A tyrosine stood out from a helix of our target, a histidine kinase from Bacteroidota, beside a strand bearing two phenylalanines. Our 69-residue minibinder was modelled against this surface. Every structure and outcome here reflects a prediction model's view of the interface, not a laboratory measurement.

The target was: MSKLGPIIIVEDDPDDQEIIKEIFQNLQIKNQVLLFENGVPALEYLIATSEQMFLILCDVNMPGMNGLELRRQVDKNRELKLKSIPFVFLTTAASGKIVKEAYEMSVQGFFQKPSSFKEFESLIKSIYDYWQQCRHPNN

The starting binder was: SIEEKFKEKFPEFEIEYDEDEEIVYAEKGDMRFRIGPENTGIYIGPGVDAPEALKKHYEMRQYYMELLQ

Modelled complex:
Amino acid sequence: MSKLGPIIIVEDDPDDQEIIKEIFQNLQIKNQVLLFENGVPALEYLIATSEQMFLILCDVNMPGMNGLELRRQVDKNRELKLKSIPFVFLTTAASGKIVKEAYEMSVQGFFQKPSSFKEFESLIKSIYDYWQQCRHPNN
Amino acid sequence: SIEEKFKEKFPEFEIEYDEDEEIVYAEKGDMRFRIGPENTGIYIGPGVDAPEALKKHYEMRQYYMELLQ
């Protein structure tokens, strides 16, 4: 991961997209933010780019390629795997089965989206600060 | 042992150590942590204070790295 690299956001809900943009603005996060509506365009970008990413924030339930399938495709791609990009789920659908599935896939994080803007902002700040302190997504 | 040191340092968590994978698993209610030199993860359910969980997870990662020195 690159601490100055882009943050990839994969989110199909336009209201949540706008909330996340506002949060990043409020937190004065300087990283480039790249928004994708589902896993297909996100995966295409990740394969084509030469940039080192900082973080992937991904919803689980999306039309087309959902978040779990995007994670599987990233994990299967040797070049993307070597980039060691932290992959974190942010989702409204936090069933025990989905949490267990994410846990078994060894994603770097799984969080339920809070319903309040203030809590959501606090969560995003904590995620950002956490990976900003790390040298590697896994250590 | 790593398992015993984690249990002592973090007594409110249920701790398991996988010696083959070198992964510490820590659980408390709806919080689940995976801490390892090459494998880390944080998984929280509804109602967990995520900022506090992230702080605790980072603390455990630092402690594990200290034990490996």
């Amino acid at each position: 991961m690159s601490k100055l690299g882009p943050i990839i956001i994969v989110e199909d809900d336009p209201d949540d997209q706008e909330i996340i943009k506002e949060i990043f603005q409020n937190l004065q996060i300087k990283n480039q933010v790249l928004l994708f509506e589902n896993g297909v365009p996100a995966l295409e970008y990740l394969i084509a780019t030469s940039e080192q990413m900082f973080l992937i924030l991904c919803d689980v339930n999306m039309p087309g390629m959902n978040g779990l399938e995007l994670r599987r495709q990233v994990d299967k791609n040797r070049e993307l795997k070597l980039k060691s990009i932290p992959f974190v789920f942010l989702t409204t659908a936090a069933s025990g089965k989905i949490v267990k599935e994410a846990y078994e896939m060894s994603v770097q994080g799984f969080f339920q989206k809070p319903s309040s803007f203030k809590e959501f902002e606090s969560l995003i700040k904590s995620i950002y600060d956490y990976w900003q302190q790390c040298r590697h997504p896994n250590n | 042992s790593i398992e015993e040191k984690f249990k002592e340092k973090f007594p409110e968590f249920e701790i398991e150590y996988d010696e083959d994978e070198e992964i510490v698993y820590a659980e408390k209610g709806d919080m689940r942590f995976r801490i390892g030199p090459e494998n880390t993860g944080i998984y929280i359910g509804p109602g967990v204070d995520a900022p506090e969980a992230l702080k605790k997870h980072y603390e455990m990662r630092q402690y594990y790295m200290e034990l490996l020195q």

That tyrosine was the target's Tyr130, touched by Leu54, His57, Tyr58 and Arg61 of the binder's second helix. The binder's fourth strand paired its backbone with target Gln108 and Phe110. Every swap was made in the binder and judged against the running best; any residue numbered above 69 belongs to the target.

The binder was first altered by p.Pro37Tyr/p.Tyr43Arg, and its predicted grip loosened. No reliable pose emerged. Loop residue Pro37 had only grazed the target, whereas Tyr43, on the pairing strand, had rested against Tyr103 and Phe110, so I suspected the lost ring.

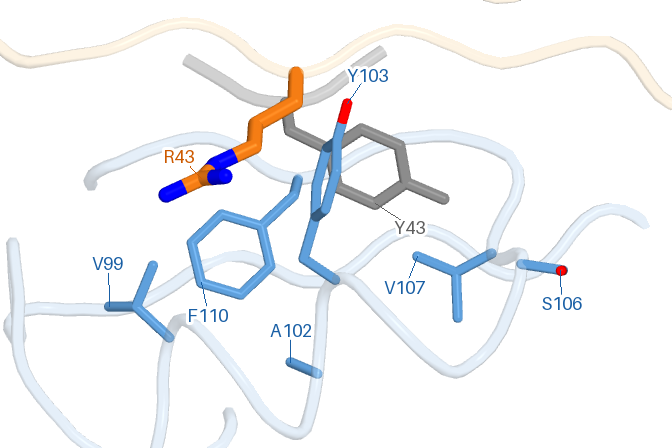
Here is p.Tyr43Arg, old side chain gray and new orange, with target Tyr103, Val107 and Phe110 in blue. Here and below, any dashes link polar atoms that lie close in one sampled model; the text counts only contacts that most of the models share.

The p.Tyr58Phe swap was neutral for predicted binding. The ring still met Tyr130 and Gln133 and added Cys134, suggesting that the hydroxyl was dispensable. The starting design stayed.

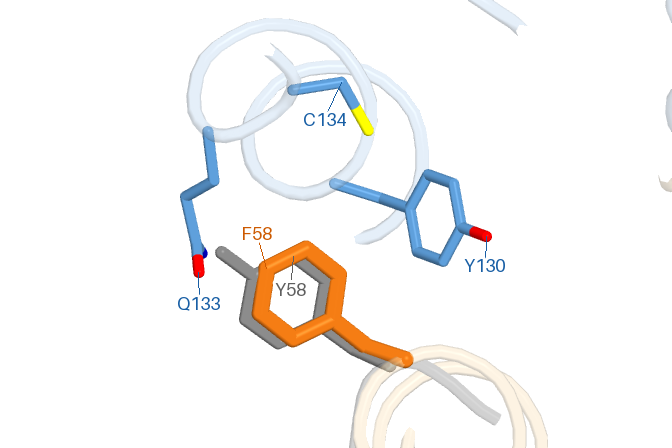
The p.Tyr58Phe swap appears beside target Tyr130, Gln133 and Cys134.

When p.Pro51Ala/p.Leu54Glu was applied, predicted binding fell sharply, and the binder's placement became uncertain. Pro51 had touched Ser126, and Leu54 had nestled among Phe111, Ser126, Ile127 and Tyr130. Burying a charge in that greasy patch was probably costly, though neither swap was tested alone.

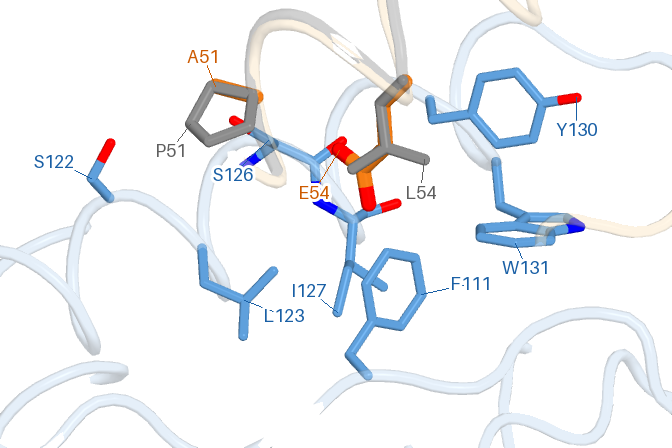
Laid onto the earlier pose, p.Pro51Ala/p.Leu54Glu faces target Phe111, Ser126, Ile127 and Tyr130.

I'd call p.Gly41Tyr/p.Arg61His a heavy loser for predicted binding. Strand residue Gly41 had brushed Val107 and Gln108, while Arg61 had hydrogen-bonded to Tyr130 and the His136 backbone. Without a trustworthy pose, crowding and lost bonds both remained plausible.

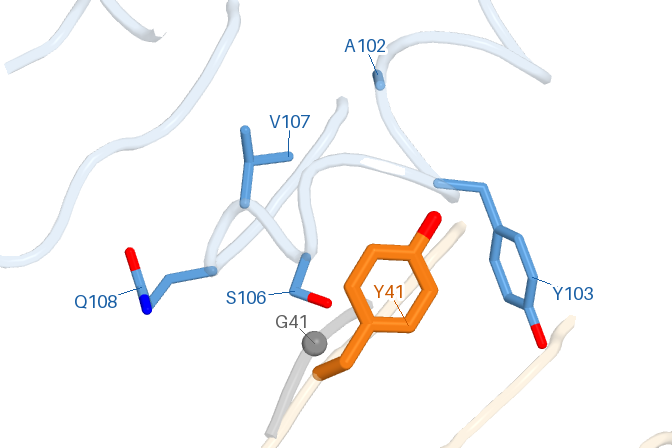
This view shows p.Gly41Tyr near target Val107 and Gln108.

With p.Asn39Met/p.Gly41Arg, the modelled grip loosened greatly, again without a settled pose. Loop residue Asn39 had only skimmed Ser106 and Asn138. Both mutants that enlarged Gly41 had fared badly, hinting at little room there.

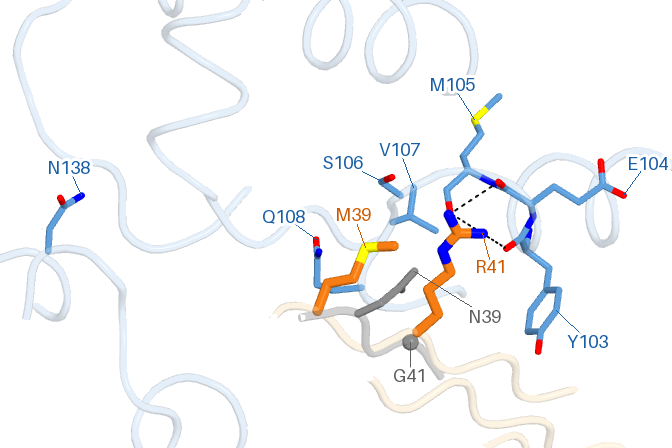
The p.Asn39Met/p.Gly41Arg pair appears with target Ser106, Val107, Gln108 and Asn138.

The p.Ile44Thr swap helped predicted binding and became the running best. This strand position kept its backbone pairing with Phe110 and its contact with Phe111, and gained a hydrogen bond to the Phe110 backbone. A small hydroxyl apparently suited the strand's polar edge, even though Arg61 lost its bond to Tyr130.

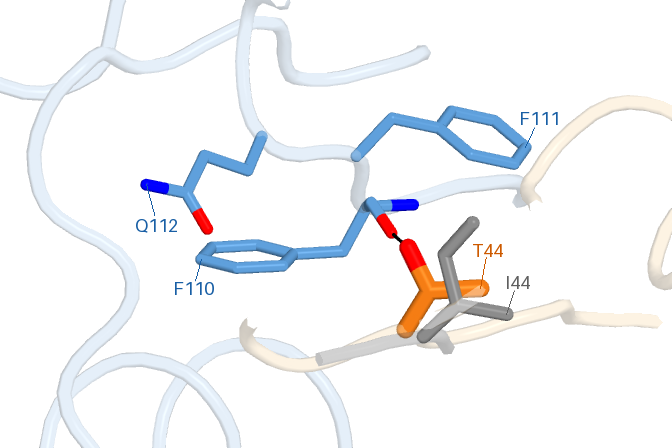
Here p.Ile44Thr lies alongside target Phe110, Phe111 and Gln112.

When p.Asn39Asp/p.Thr40Ile was added, predicted binding rose sharply, and both swaps were kept. Asp39 made no lasting contact, but strand position 40, once marginal, now pressed against Tyr130 and Trp131, plausibly because isoleucine suits aromatic surfaces. Ile42 also reached Tyr130, and Tyr58 and Arg61 bonded to the backbones of Gln133 and Arg135, respectively, while Arg34 lost its bond to the Tyr103 backbone.

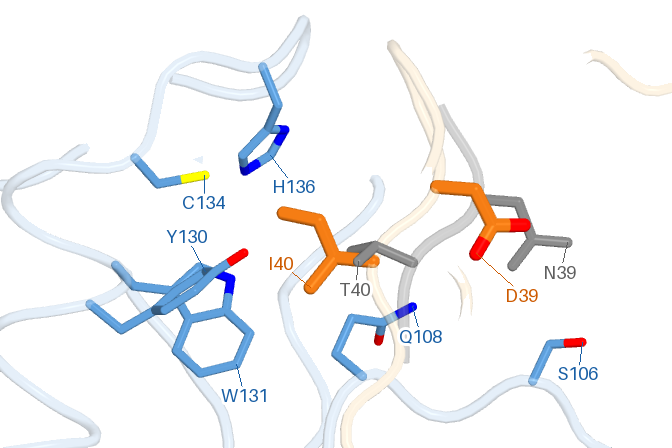
The p.Asn39Asp/p.Thr40Ile pair is drawn with target Ser106, Tyr130 and Trp131.

I'd call p.Gly45Leu/p.Tyr58Phe a winner for predicted binding, and it became the running best. In the loop, Leu45 reached Ser95 and Val99, where glycine had held nothing, and neighbouring Pro46 settled against Ala94 and Gln112. Phe58 kept its packing but lacked the bond to Gln133. Since that swap had earlier been neutral, leucine seemed the likelier contributor.

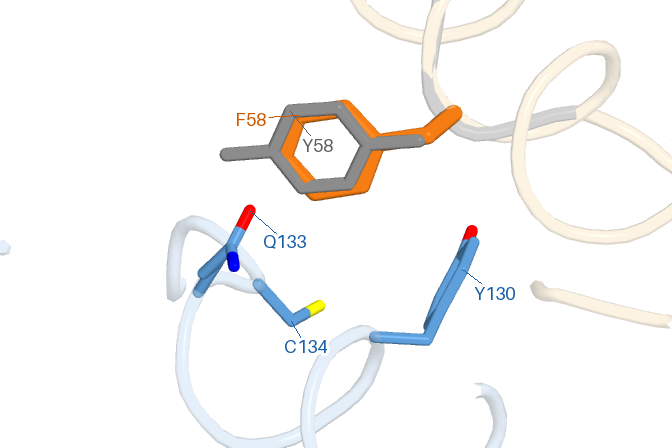
This close-up shows p.Tyr58Phe against target Tyr130, Gln133 and Cys134.

The binder was next altered by p.Arg34Val/p.His57Met, and its computed grip weakened drastically, leaving no dependable pose. Arg34, on the third strand, had lain against Tyr103 and Ser106, and His57 had both touched and hydrogen-bonded Tyr130. Valine's shorter reach or the loss of that bond could have been responsible.

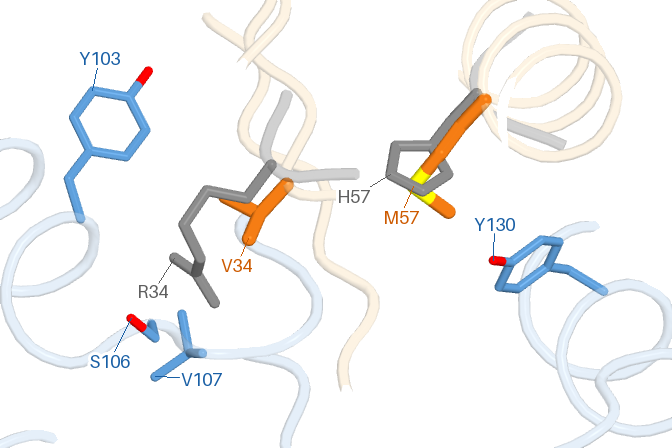
Here p.Arg34Val/p.His57Met appears with target Tyr103, Ser106 and Tyr130.

The p.Ala50Leu/p.Leu54Phe change hurt predicted binding badly, and the binder could not be placed with confidence. Both helix positions had touched Phe111. The replacements were hydrophobic but larger, so I suspected overfilling.

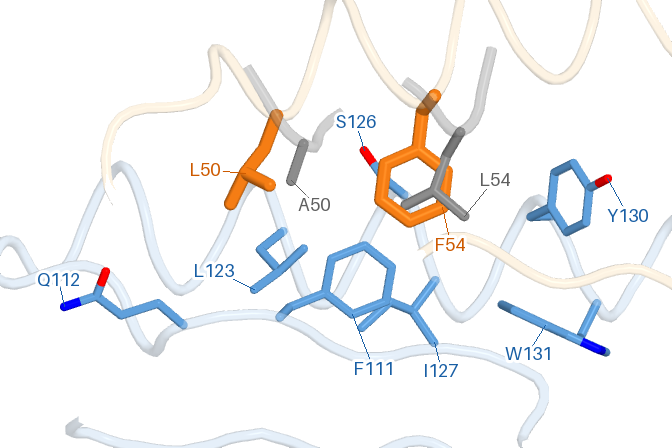
The p.Ala50Leu/p.Leu54Phe pair faces target Phe111, Ile127 and Tyr130.

When p.Phe58Ile/p.Gln62Arg was applied to the helix, predicted binding dropped steeply. Ile58 kept Tyr130 but lost Gln133, which Arg62, at a previously idle position, merely grazed. Ile42 also left Tyr130, although Tyr43 gained Ala102. A branched chain may have covered this surface less well than a ring.

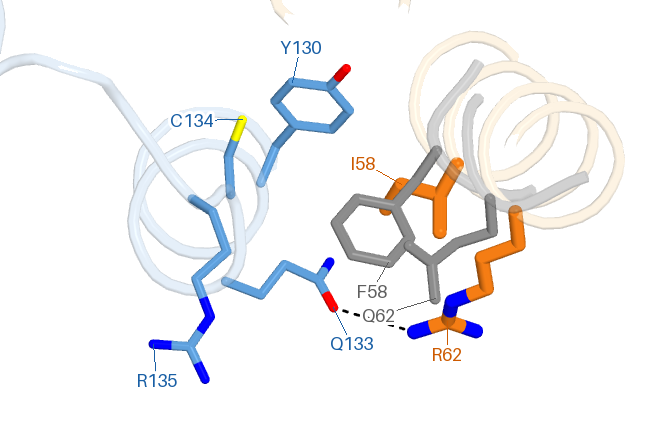
This view shows p.Phe58Ile/p.Gln62Arg near target Tyr130 and Gln133.

I'd call p.Glu38Asp neutral for predicted binding, and it was not kept. Either acid in this loop only brushed Pro137, so shortening it presumably mattered little.

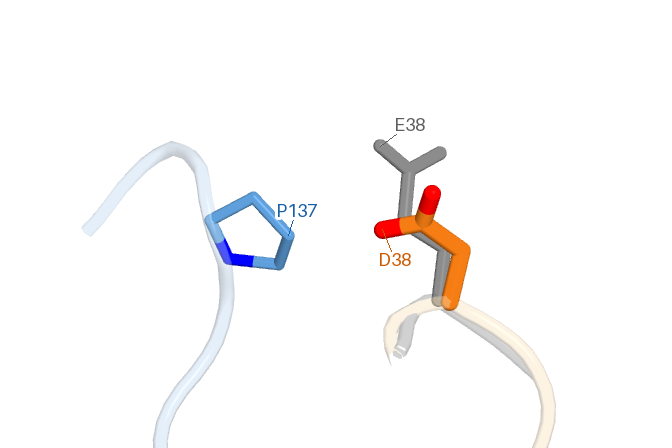
Here p.Glu38Asp sits beside target Pro137.

With p.Asp39Asn/p.Met65Leu, the modelled grip stayed about level, and the running best stood. Helix position 65 drew back from Arg135, while Pro51 gained Leu123. Position 39 still had no lasting contact, and its uneventful reversal pointed to Ile40 as the source of the earlier gain.

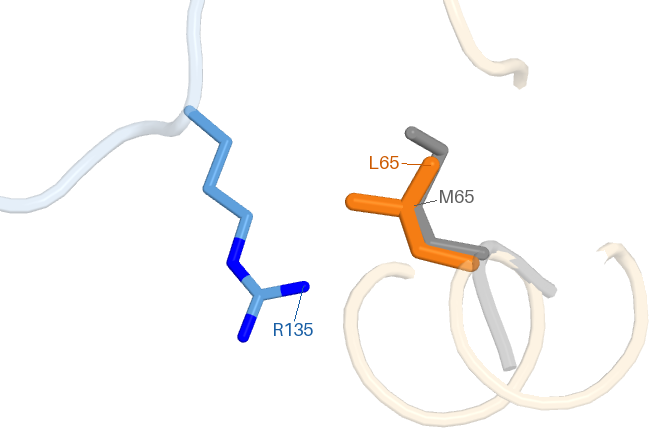
The p.Met65Leu swap is shown with target Arg135.

The p.Ile40Lys/p.Phe58Trp change hurt predicted binding severely. Yet Lys40 kept Tyr130 and touched Trp131, and Trp58 kept its packing and hydrogen-bonded to Gln133. The contacts did not explain this; a partly buried charge or an oversized ring might.

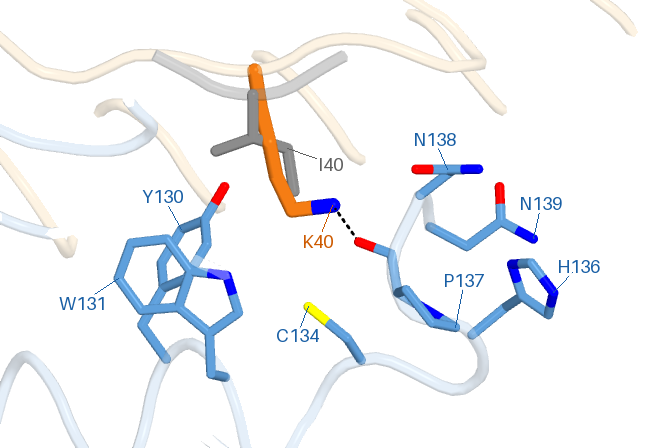
Here p.Ile40Lys appears near target Tyr130, Trp131 and Cys134.

When p.Glu38Thr was applied, predicted binding stayed flat, and the swap was left behind. The loop traded a glancing contact with Pro137 for equally faint ones with Asn138 and Asn139, consistent with a peripheral position.

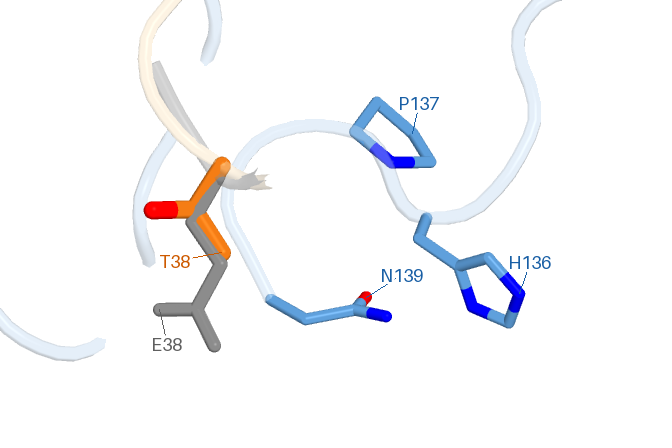
The p.Glu38Thr swap is drawn beside target His136, Pro137 and Asn139.

I'd call p.Pro46Leu/p.Leu54Val a big loser for predicted binding. Leu46 lost Ala94 and the shorter Val54 lost Ile127, while binder Arg32 and Pro51 came away from Tyr103 and Ser126, respectively. An underfilled patch or a reshaped loop could have loosened the fit.

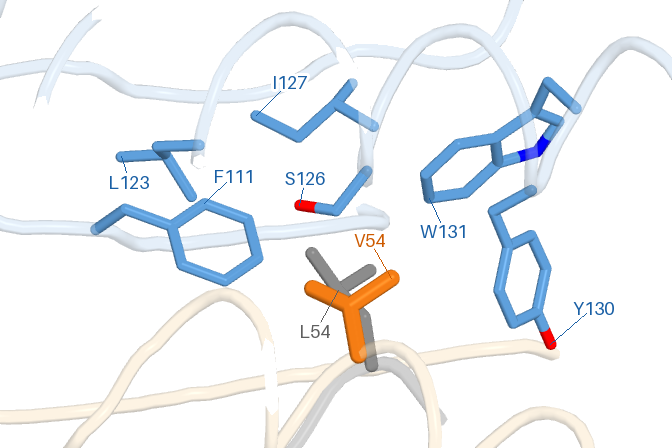
This close-up shows p.Leu54Val among target Phe111, Ser126, Ile127 and Tyr130.

The binder was altered by p.Phe33Tyr/p.Gly47Pro, and its predicted grip slackened greatly. Strand position 33 had no lasting target contact either way, and position 47 lost its faint touch on Gln112. Thr44 lost its extra bond to Phe110, and Pro46 left Ala94, so perhaps the new proline distorted the loop.

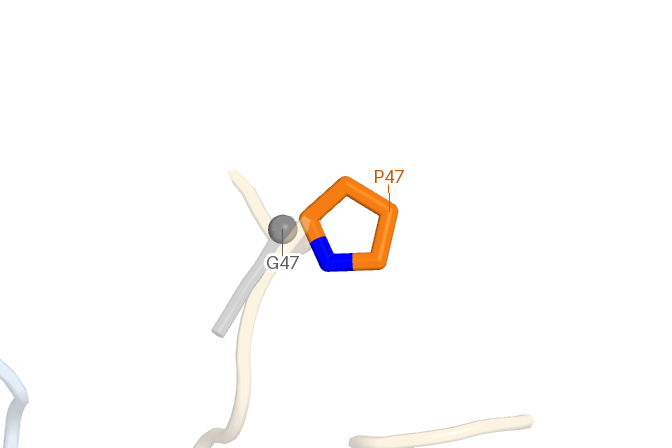
Here p.Gly47Pro appears with no target residue close enough to draw.

The p.Thr44Val/p.Pro46Asp change hurt predicted binding. Valine, shaped like threonine but without its hydroxyl, kept the strand pairing and lost the extra bond to Phe110. Asp46 kept Gln112 but lost Ala94. Either loss could have mattered.

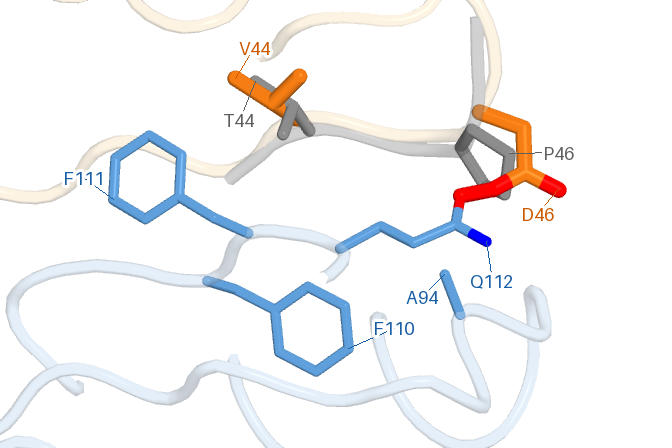
The p.Thr44Val/p.Pro46Asp pair lies by target Ala94, Phe110, Phe111 and Gln112.

The overall best carried p.Asn39Asp/p.Thr40Ile/p.Ile44Thr/p.Gly45Leu/p.Tyr58Phe. Its interface was confidently modelled, and it was predicted to bind far better than the start.

Its sequence was: SIEEKFKEKFPEFEIEYDEDEEIVYAEKGDMRFRIGPEDIGIYTLPGVDAPEALKKHFEMRQYYMELLQ

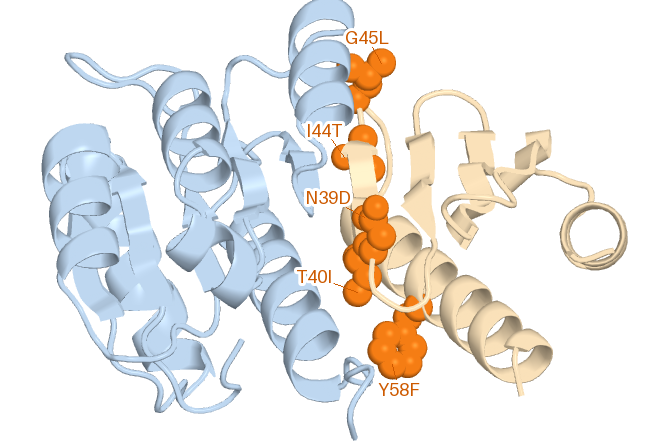
The whole final complex shows the target in pale blue and the binder in pale orange, with side chains that differ from the start as orange spheres.

So what did this target want? The predictions favored a binder strand paired with target Gln108 and Phe110 through Ile42 and Thr44, with a hydroxyl at 44 for an extra hydrogen bond. Around target Tyr130, they favored hydrophobic Ile40, snugly fitting Leu54, hydrogen-bonding His57 and phenylalanine or tyrosine at 58. Binder Tyr25, Arg32, Arg34 and Tyr43 covered target Tyr103, while nonpolar Leu45 and Pro46 extended the interface toward Val99 and Ala94. Binder positions 38 and 39 looked tolerant of small polar residues.

The warnings all came from paired swaps, so they remained inferences. The predictions disfavored charge at binder positions 40, 43 and 54, bulk at 41 and 50, resizing Leu54, isoleucine or tryptophan at 58, replacing Arg34 and His57 together, and disturbing the loop at Pro46 and Gly47.